User: A tryptophan on a helix marks the site where this antibody Fv meets its target, a bacterial DUF2442 domain-containing protein.

Target: MTTRAVSVNFDDDAMWVALEDGRTIGVPLAWFPRLLGASAEERAAVEISPFGLHWAGLDEDISLS

Starting Fv: VH: QVQLVQSGAEVKKPGSSVKVSCKASGGSSDDSIDNWVRQAPGQGLEWMGGIFQIFDATNYAQKFQGRVTITADKSTSTAYMELSSLRSEDTAVYYCARDYYDLSEGGLIESVWGQGTTVTVSS VL: QSVLTQPPSASGTPGQRVTISCSGSSSNSRFKLVNWYQQLPGTAPKLLIYDGTPRHSGVPDRFSGSKSGTSASLAISGLQSEDEADYYCAAWGRKPSGMVFGGGIKLTVL

The predicted pose of the binder on its target:
């Protein structure tokens, strides 16, 4: 089954990805060094698509499978 | 209750590769991280890398970058770790460990470990 | 590089309280992800404490964790002979990113 991200929120240690199916997944920022090293403003500049999450300013992509 | 069952012990020659499997029984979860940790005789635990299945994302310890490949087969609930260009110092017990994160609970809330796979590298 | 430092050994007698330390670099201080593992001889590690303080299910309350700054501690009160094991702290490091284990501490119960 394929699901999409609908929103992303951050705290100091994690990214919270809300999915269309109602789940919210906590993702340790340490898994994504470019996000871990980024400012809150840079992290917030995310583009959400059916294929995943994209940060043009960080050259970072996270697929959802 | 999830159990992780690993493939059997291996004896390998220097320069070869080993591929260790780790099968989960009792269910599958795409919100977990499957880690690989090794322990040389009389030594401590050493993280090698892992795979976060929902993101199809891998993360490798710098020491093993270029020699380790971690994959998962969701259809069989099996993760794999392959280590190439083996040396005698790669002799160790290799563990898979499945970590479940609930960051509203403050992070890692469950860690399930396989029984270990002994890999012996000798000429 | 991120490093978690533990003393190599500790000892105590039955009934005593022992405290085991874990010291990290500044890169690990941003996370609530400090975990403690017990490894009995010849077995796989077992999670005791996650995120510094909460006990994993089935862990006796004589095991307690704490975290302050870049340091974490595991305390074992009412020491018992079955507590003789190796103990590891672990956390996610920042530079380089990845899981980092402390060197482990051998606890001997005399």

How are substitutions judged?

Reply: Their effects are inferred from a model's assessment of the interface, so structures and outcomes alike are computed rather than measured. Numbering is sequential along each chain; binder residues carry VH or VL, and the others, like that tryptophan, Trp31, are the target's.

User: Should VH Phe55Leu, Leu103Asp and Ser104Asp together bind worse than the starting design?

Reply: Yes, predicted binding is worse. Originally, VH Phe55 in CDR-H2 rests against Val27, Ile62 and Leu64, while in CDR-H3, VH Leu103 meets Trp16 and VH Ser104 has no stable partner. The variant cannot be placed reliably, so its contacts cannot identify a culprit.

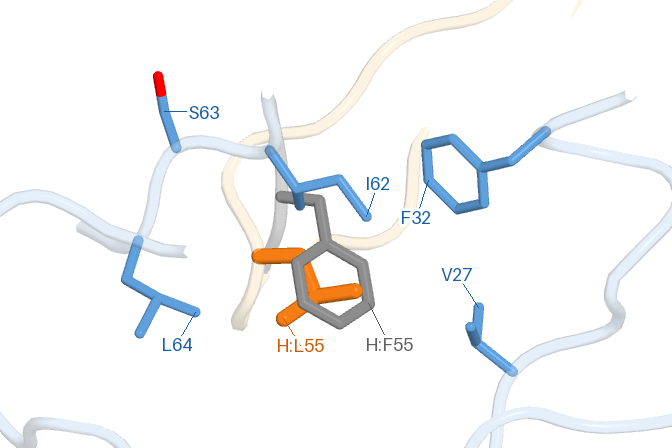
VH Phe55Leu near target Val27, Ile62 and Leu64, with the old side chain gray, the new one orange and target residues blue. In every panel, a dashed line is a polar contact in that particular model; the text follows the consensus of the predictions, so the two can differ.

User: Does VH Phe55Leu alone tend to improve or spoil predicted binding?

Reply: It tends to spoil it, and the modelled placement is again uncertain. Leucine is still hydrophobic, but probably covers the Val27, Ile62 and Leu64 patch less well than a broad ring.

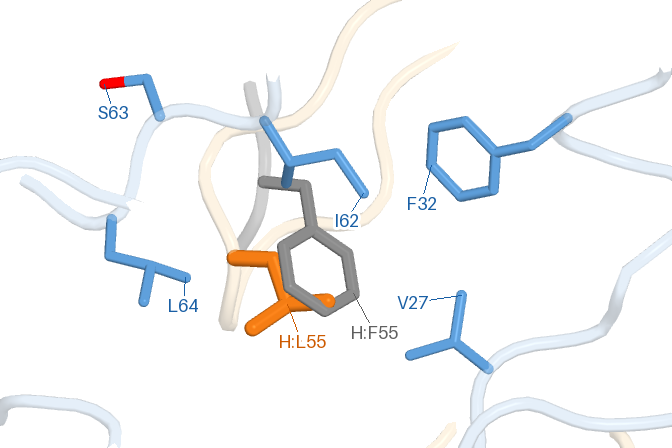
VH Phe55Leu beside target Val27, Phe32, Ile62 and Leu64.

User: Does VH Ala57Thr hurt predicted binding?

Reply: No, it helps greatly in the model and becomes the running best. Alanine in this CDR-H2 position touches Trp31 and Phe32; threonine keeps Phe32 and hydrogen-bonds to Trp31. VH Asn59 gains a hydrogen bond to the Trp31 backbone and VH Phe55 reaches Ile25 and Phe32, although VH Lys74 loses its bond to Ser65. Threonine's hydroxyl and methyl seem to suit an aromatic surface that also offers a polar partner.

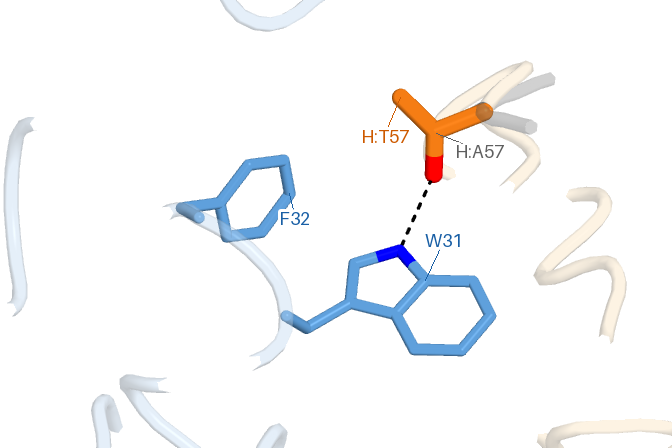
VH Ala57Thr beside target Trp31 and Phe32.

User: Can VH Ile51Tyr with VL Arg30Glu and Gly93Asn be regarded as beneficial?

Reply: No, the set is predicted to be detrimental. VH position 51 only grazes Trp31 either way. VL Glu30 brushes Asp13 and Leu36 where arginine has no lasting contact, and VL Asn93 keeps glycine's faint touch on Ala30 but not Leu36. VH Phe55 loses Val17, though no single substitution can be blamed.

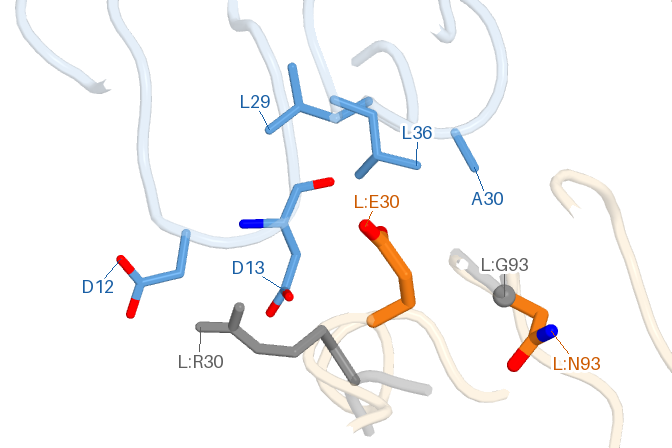
VL Arg30Glu and Gly93Asn near target Asp13, Ala30 and Leu36.

User: True or false: VH Phe55Tyr and Tyr101Arg with VL Arg30Gly should bind less tightly than the running best.

Reply: True, far less tightly by prediction, and in a different pose. VH Tyr55 retains only Phe32 from phenylalanine's broad hydrophobic patch. VH Arg101 merely skims Gly26, where tyrosine lies against Gly26 and Pro28, while VL Gly30 gains a backbone hydrogen bond to Asp13. Burying the new hydroxyl may be costly, but this round does not isolate that.

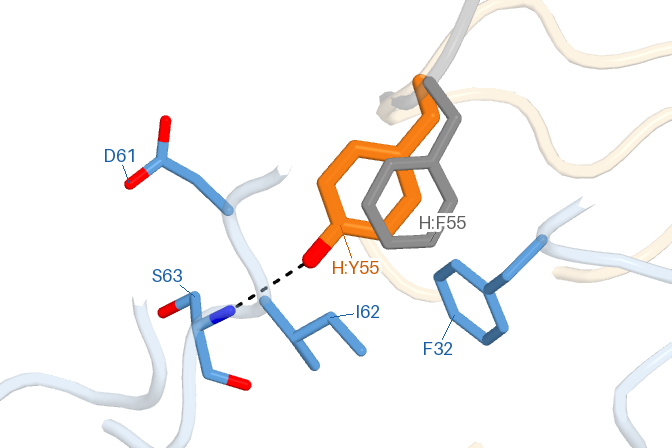
VH Phe55Tyr near target Phe32 and Ile62, with the old binder laid onto the new pose.

User: Explain whether VL Trp92Phe gains or loses predicted affinity.

Reply: It loses a great deal of predicted affinity. Both rings contact Pro28, Ala30 and Trp31 from CDR-L3, but VH Asp31 and VH Phe52 lose Ile25, and VH Phe55 loses Val17. The larger indole may hold the whole Fv in a better orientation.

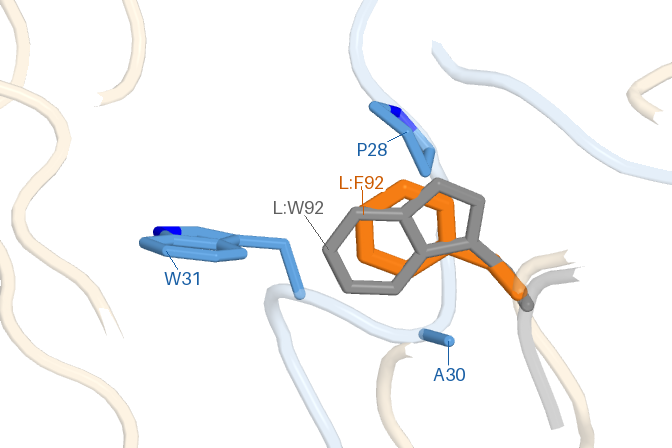
VL Trp92Phe beside target Pro28, Ala30 and Trp31.

User: In deciding what to keep, should we expect VH Asp31Gly to bind worse?

Reply: Yes, it is expected to bind worse than the running best. This CDR-H1 aspartate forms a salt bridge with Arg23 and leans on Ile25, whereas glycine scarcely reaches Arg23. Those losses apparently outweigh a new backbone hydrogen bond between VH Tyr101 and Gly26.

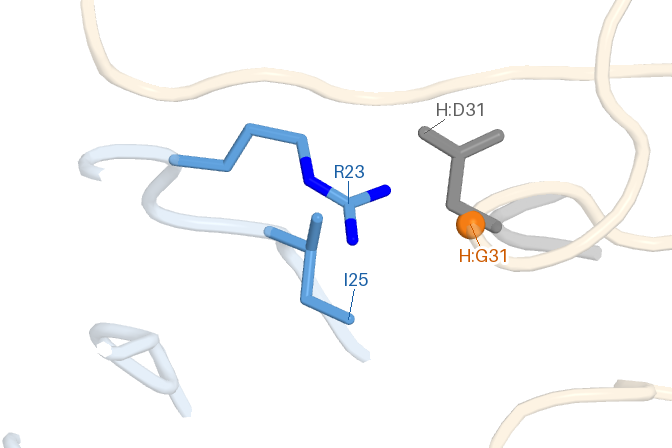
VH Asp31Gly beside target Arg23 and Ile25.

User: Does VL Gly93Tyr tend to improve or spoil things?

Reply: It spoils predicted binding badly. Glycine lightly touches Ala30 and Leu36, and tyrosine only Ala30. Meanwhile VH Phe52 loses Ile25, VH Tyr101 loses Gly26 and VH Leu103 loses Thr24. Local contacts explain little; CDR-L3 may need glycine's small size or flexibility, which would also fit the asparagine round.

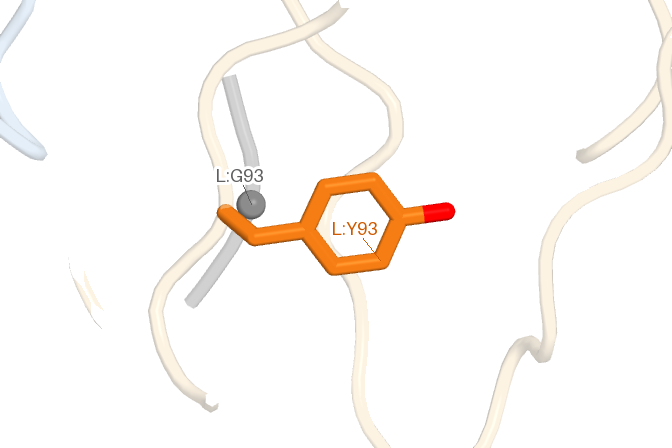
VL Gly93Tyr, with no target residue close enough to draw.

User: Do VH Gly107Arg and Leu108Phe with VL Arg30Glu hurt?

Reply: No, they help predicted binding, and all three join the running best. Where glycine only grazes Trp16, VH Arg107 in CDR-H3 lies against it and forms salt bridges with Asp11 and Asp13. Neither other position has a lasting contact before or after, and VH Leu103 loses Thr24. Charge pairing is the likeliest explanation, though the arginine is not tested alone.

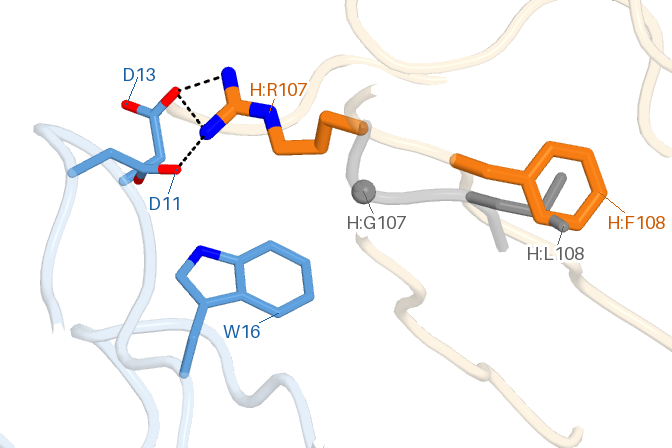
VH Gly107Arg and Leu108Phe with target Asp11, Asp13 and Trp16.

User: Can VL Trp92Leu be regarded as beneficial?

Reply: No, it is predicted to be highly detrimental. Leucine keeps Pro28 but gives up Ala30 and Trp31, and VH Thr57 trades its hydrogen bond to Trp31 for simple packing. As with phenylalanine, a smaller hydrophobic group seems unable to support the surrounding interface.

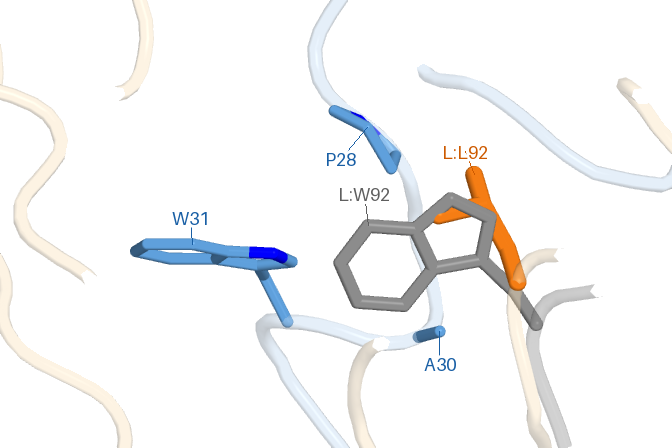
VL Trp92Leu beside target Pro28, Ala30 and Trp31.

User: True or false: VH Asp31Asn should bind less tightly than the running best.

Reply: True, much less tightly in the model. Asparagine keeps Ile25 and hydrogen-bonds to the backbone of Thr24 and Gly26, but the Arg23 salt bridge disappears. Glycine also removes it, suggesting that the charge matters, though this does not explain why asparagine costs so much.

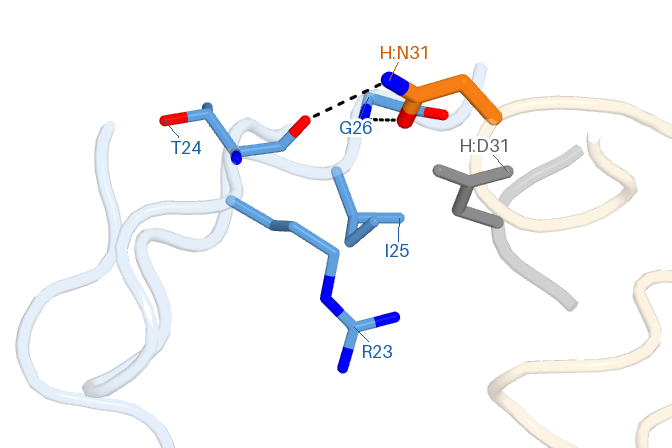
VH Asp31Asn beside target Arg23, Thr24, Ile25 and Gly26.

User: Explain whether VH Tyr101Leu and Asp102Thr with VL Trp92Leu gain or lose predicted affinity.

Reply: They lose predicted affinity. VH Leu101 preserves tyrosine's contacts with Trp16, Gly26 and Pro28 and adds a backbone hydrogen bond to Gly26, while VH position 102 still just brushes Trp16. VL Leu92 again gives up Ala30 and Trp31, and the VH Thr57 hydrogen bond goes. Since it hurts alone, VL Trp92Leu is the main suspect.

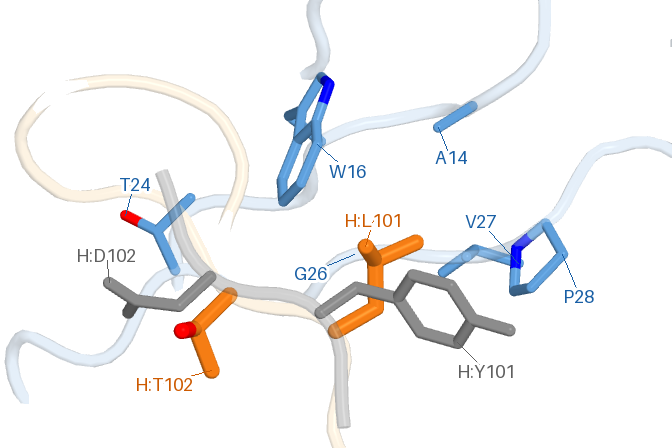
VH Tyr101Leu and Asp102Thr near target Trp16, Gly26 and Pro28.

User: Should VH Phe52Ile with VL Glu30Gly and Ser97Gly bind worse than the running best?

Reply: Yes, computed binding is worse. VH Ile52 keeps Val27 and Trp31 but exchanges Ile25 for Phe32. VL Gly97 loses serine's contact with Pro33, and VL position 30 stays unengaged. VH Phe55 also loses Ile25 and Phe32, and VH Thr57 its hydrogen bond, so the combination appears to unsettle CDR-H2.

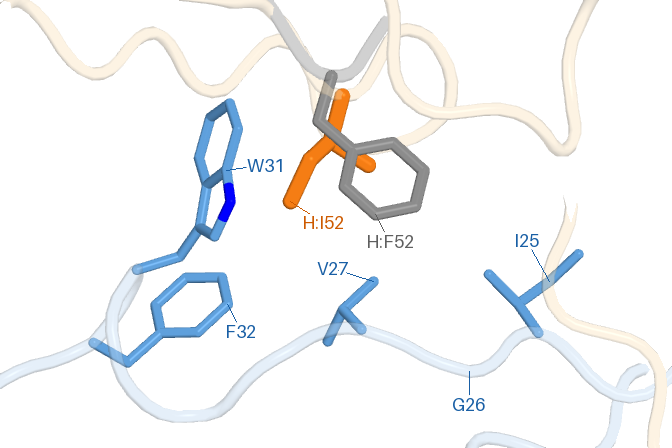
VH Phe52Ile among target Ile25, Val27, Trp31 and Phe32.

User: Does VH Leu103Met tend to improve or spoil predicted binding?

Reply: It seems to do neither, so leucine stays. Both side chains rest on Trp16, whose ring apparently accepts either of these similarly sized hydrophobic groups.

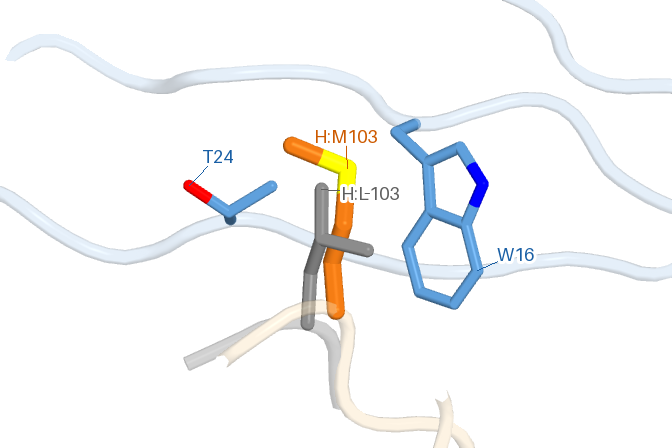
VH Leu103Met beside target Trp16 and Thr24.

User: Do VH Ile33Leu, Asp102Thr and Ser104Lys hurt?

Reply: No, they help predicted binding and are kept. VH Leu33 in CDR-H1 contacts Pro28 and Trp31 as isoleucine does. VH Thr102 grazes Thr24 as well as Trp16, VH position 104 still has no stable partner, and VH Leu103 regains Thr24. A less negative CDR-H3 may suit this acidic target, but these small contact changes do not establish a cause.

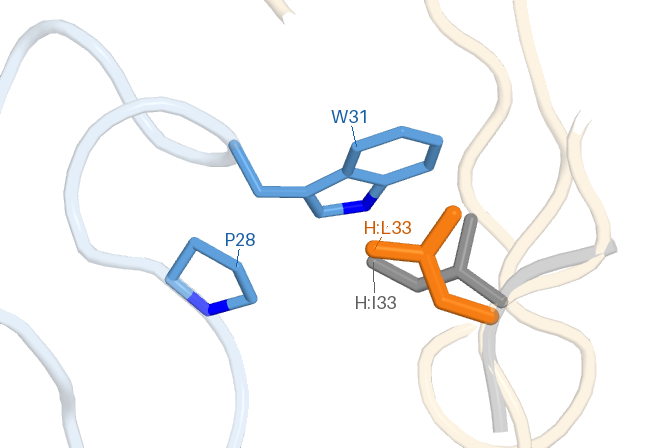
VH Ile33Leu beside target Pro28 and Trp31.

User: Which design is best overall?

Reply: That one, predicted to bind far better than the start. It carries VH Ile33Leu, Ala57Thr, Asp102Thr, Ser104Lys, Gly107Arg and Leu108Phe, plus VL Arg30Glu.

Final Fv: VH: QVQLVQSGAEVKKPGSSVKVSCKASGGSSDDSLDNWVRQAPGQGLEWMGGIFQIFDTTNYAQKFQGRVTITADKSTSTAYMELSSLRSEDTAVYYCARDYYTLKEGRFIESVWGQGTTVTVSS VL: QSVLTQPPSASGTPGQRVTISCSGSSSNSEFKLVNWYQQLPGTAPKLLIYDGTPRHSGVPDRFSGSKSGTSASLAISGLQSEDEADYYCAAWGRKPSGMVFGGGIKLTVL

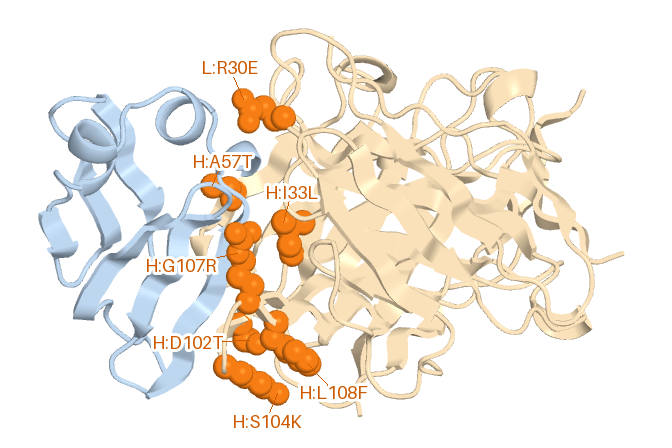
The final complex, with the target pale blue, the binder pale orange and side chains that differ from the start as orange spheres.

User: What does this target want from a binder?

Reply: The predictions favor aromatic cover for its hydrophobic center: VL Trp92 over Pro28, Ala30 and Trp31, with VH Phe52 and VH Phe55 around Ile25 and Val27. Beside them, the small, hydrogen-bonding VH Thr57 gives the clearest single gain. At the edges they favor complementary charges, VH Asp31 facing Arg23 and probably VH Arg107 facing Asp11 and Asp13, while VH position 103 can offer leucine or methionine to Trp16. They argue against shrinking VL Trp92 or VH Phe55, neutralizing VH Asp31, or putting bulk in place of VL Gly93.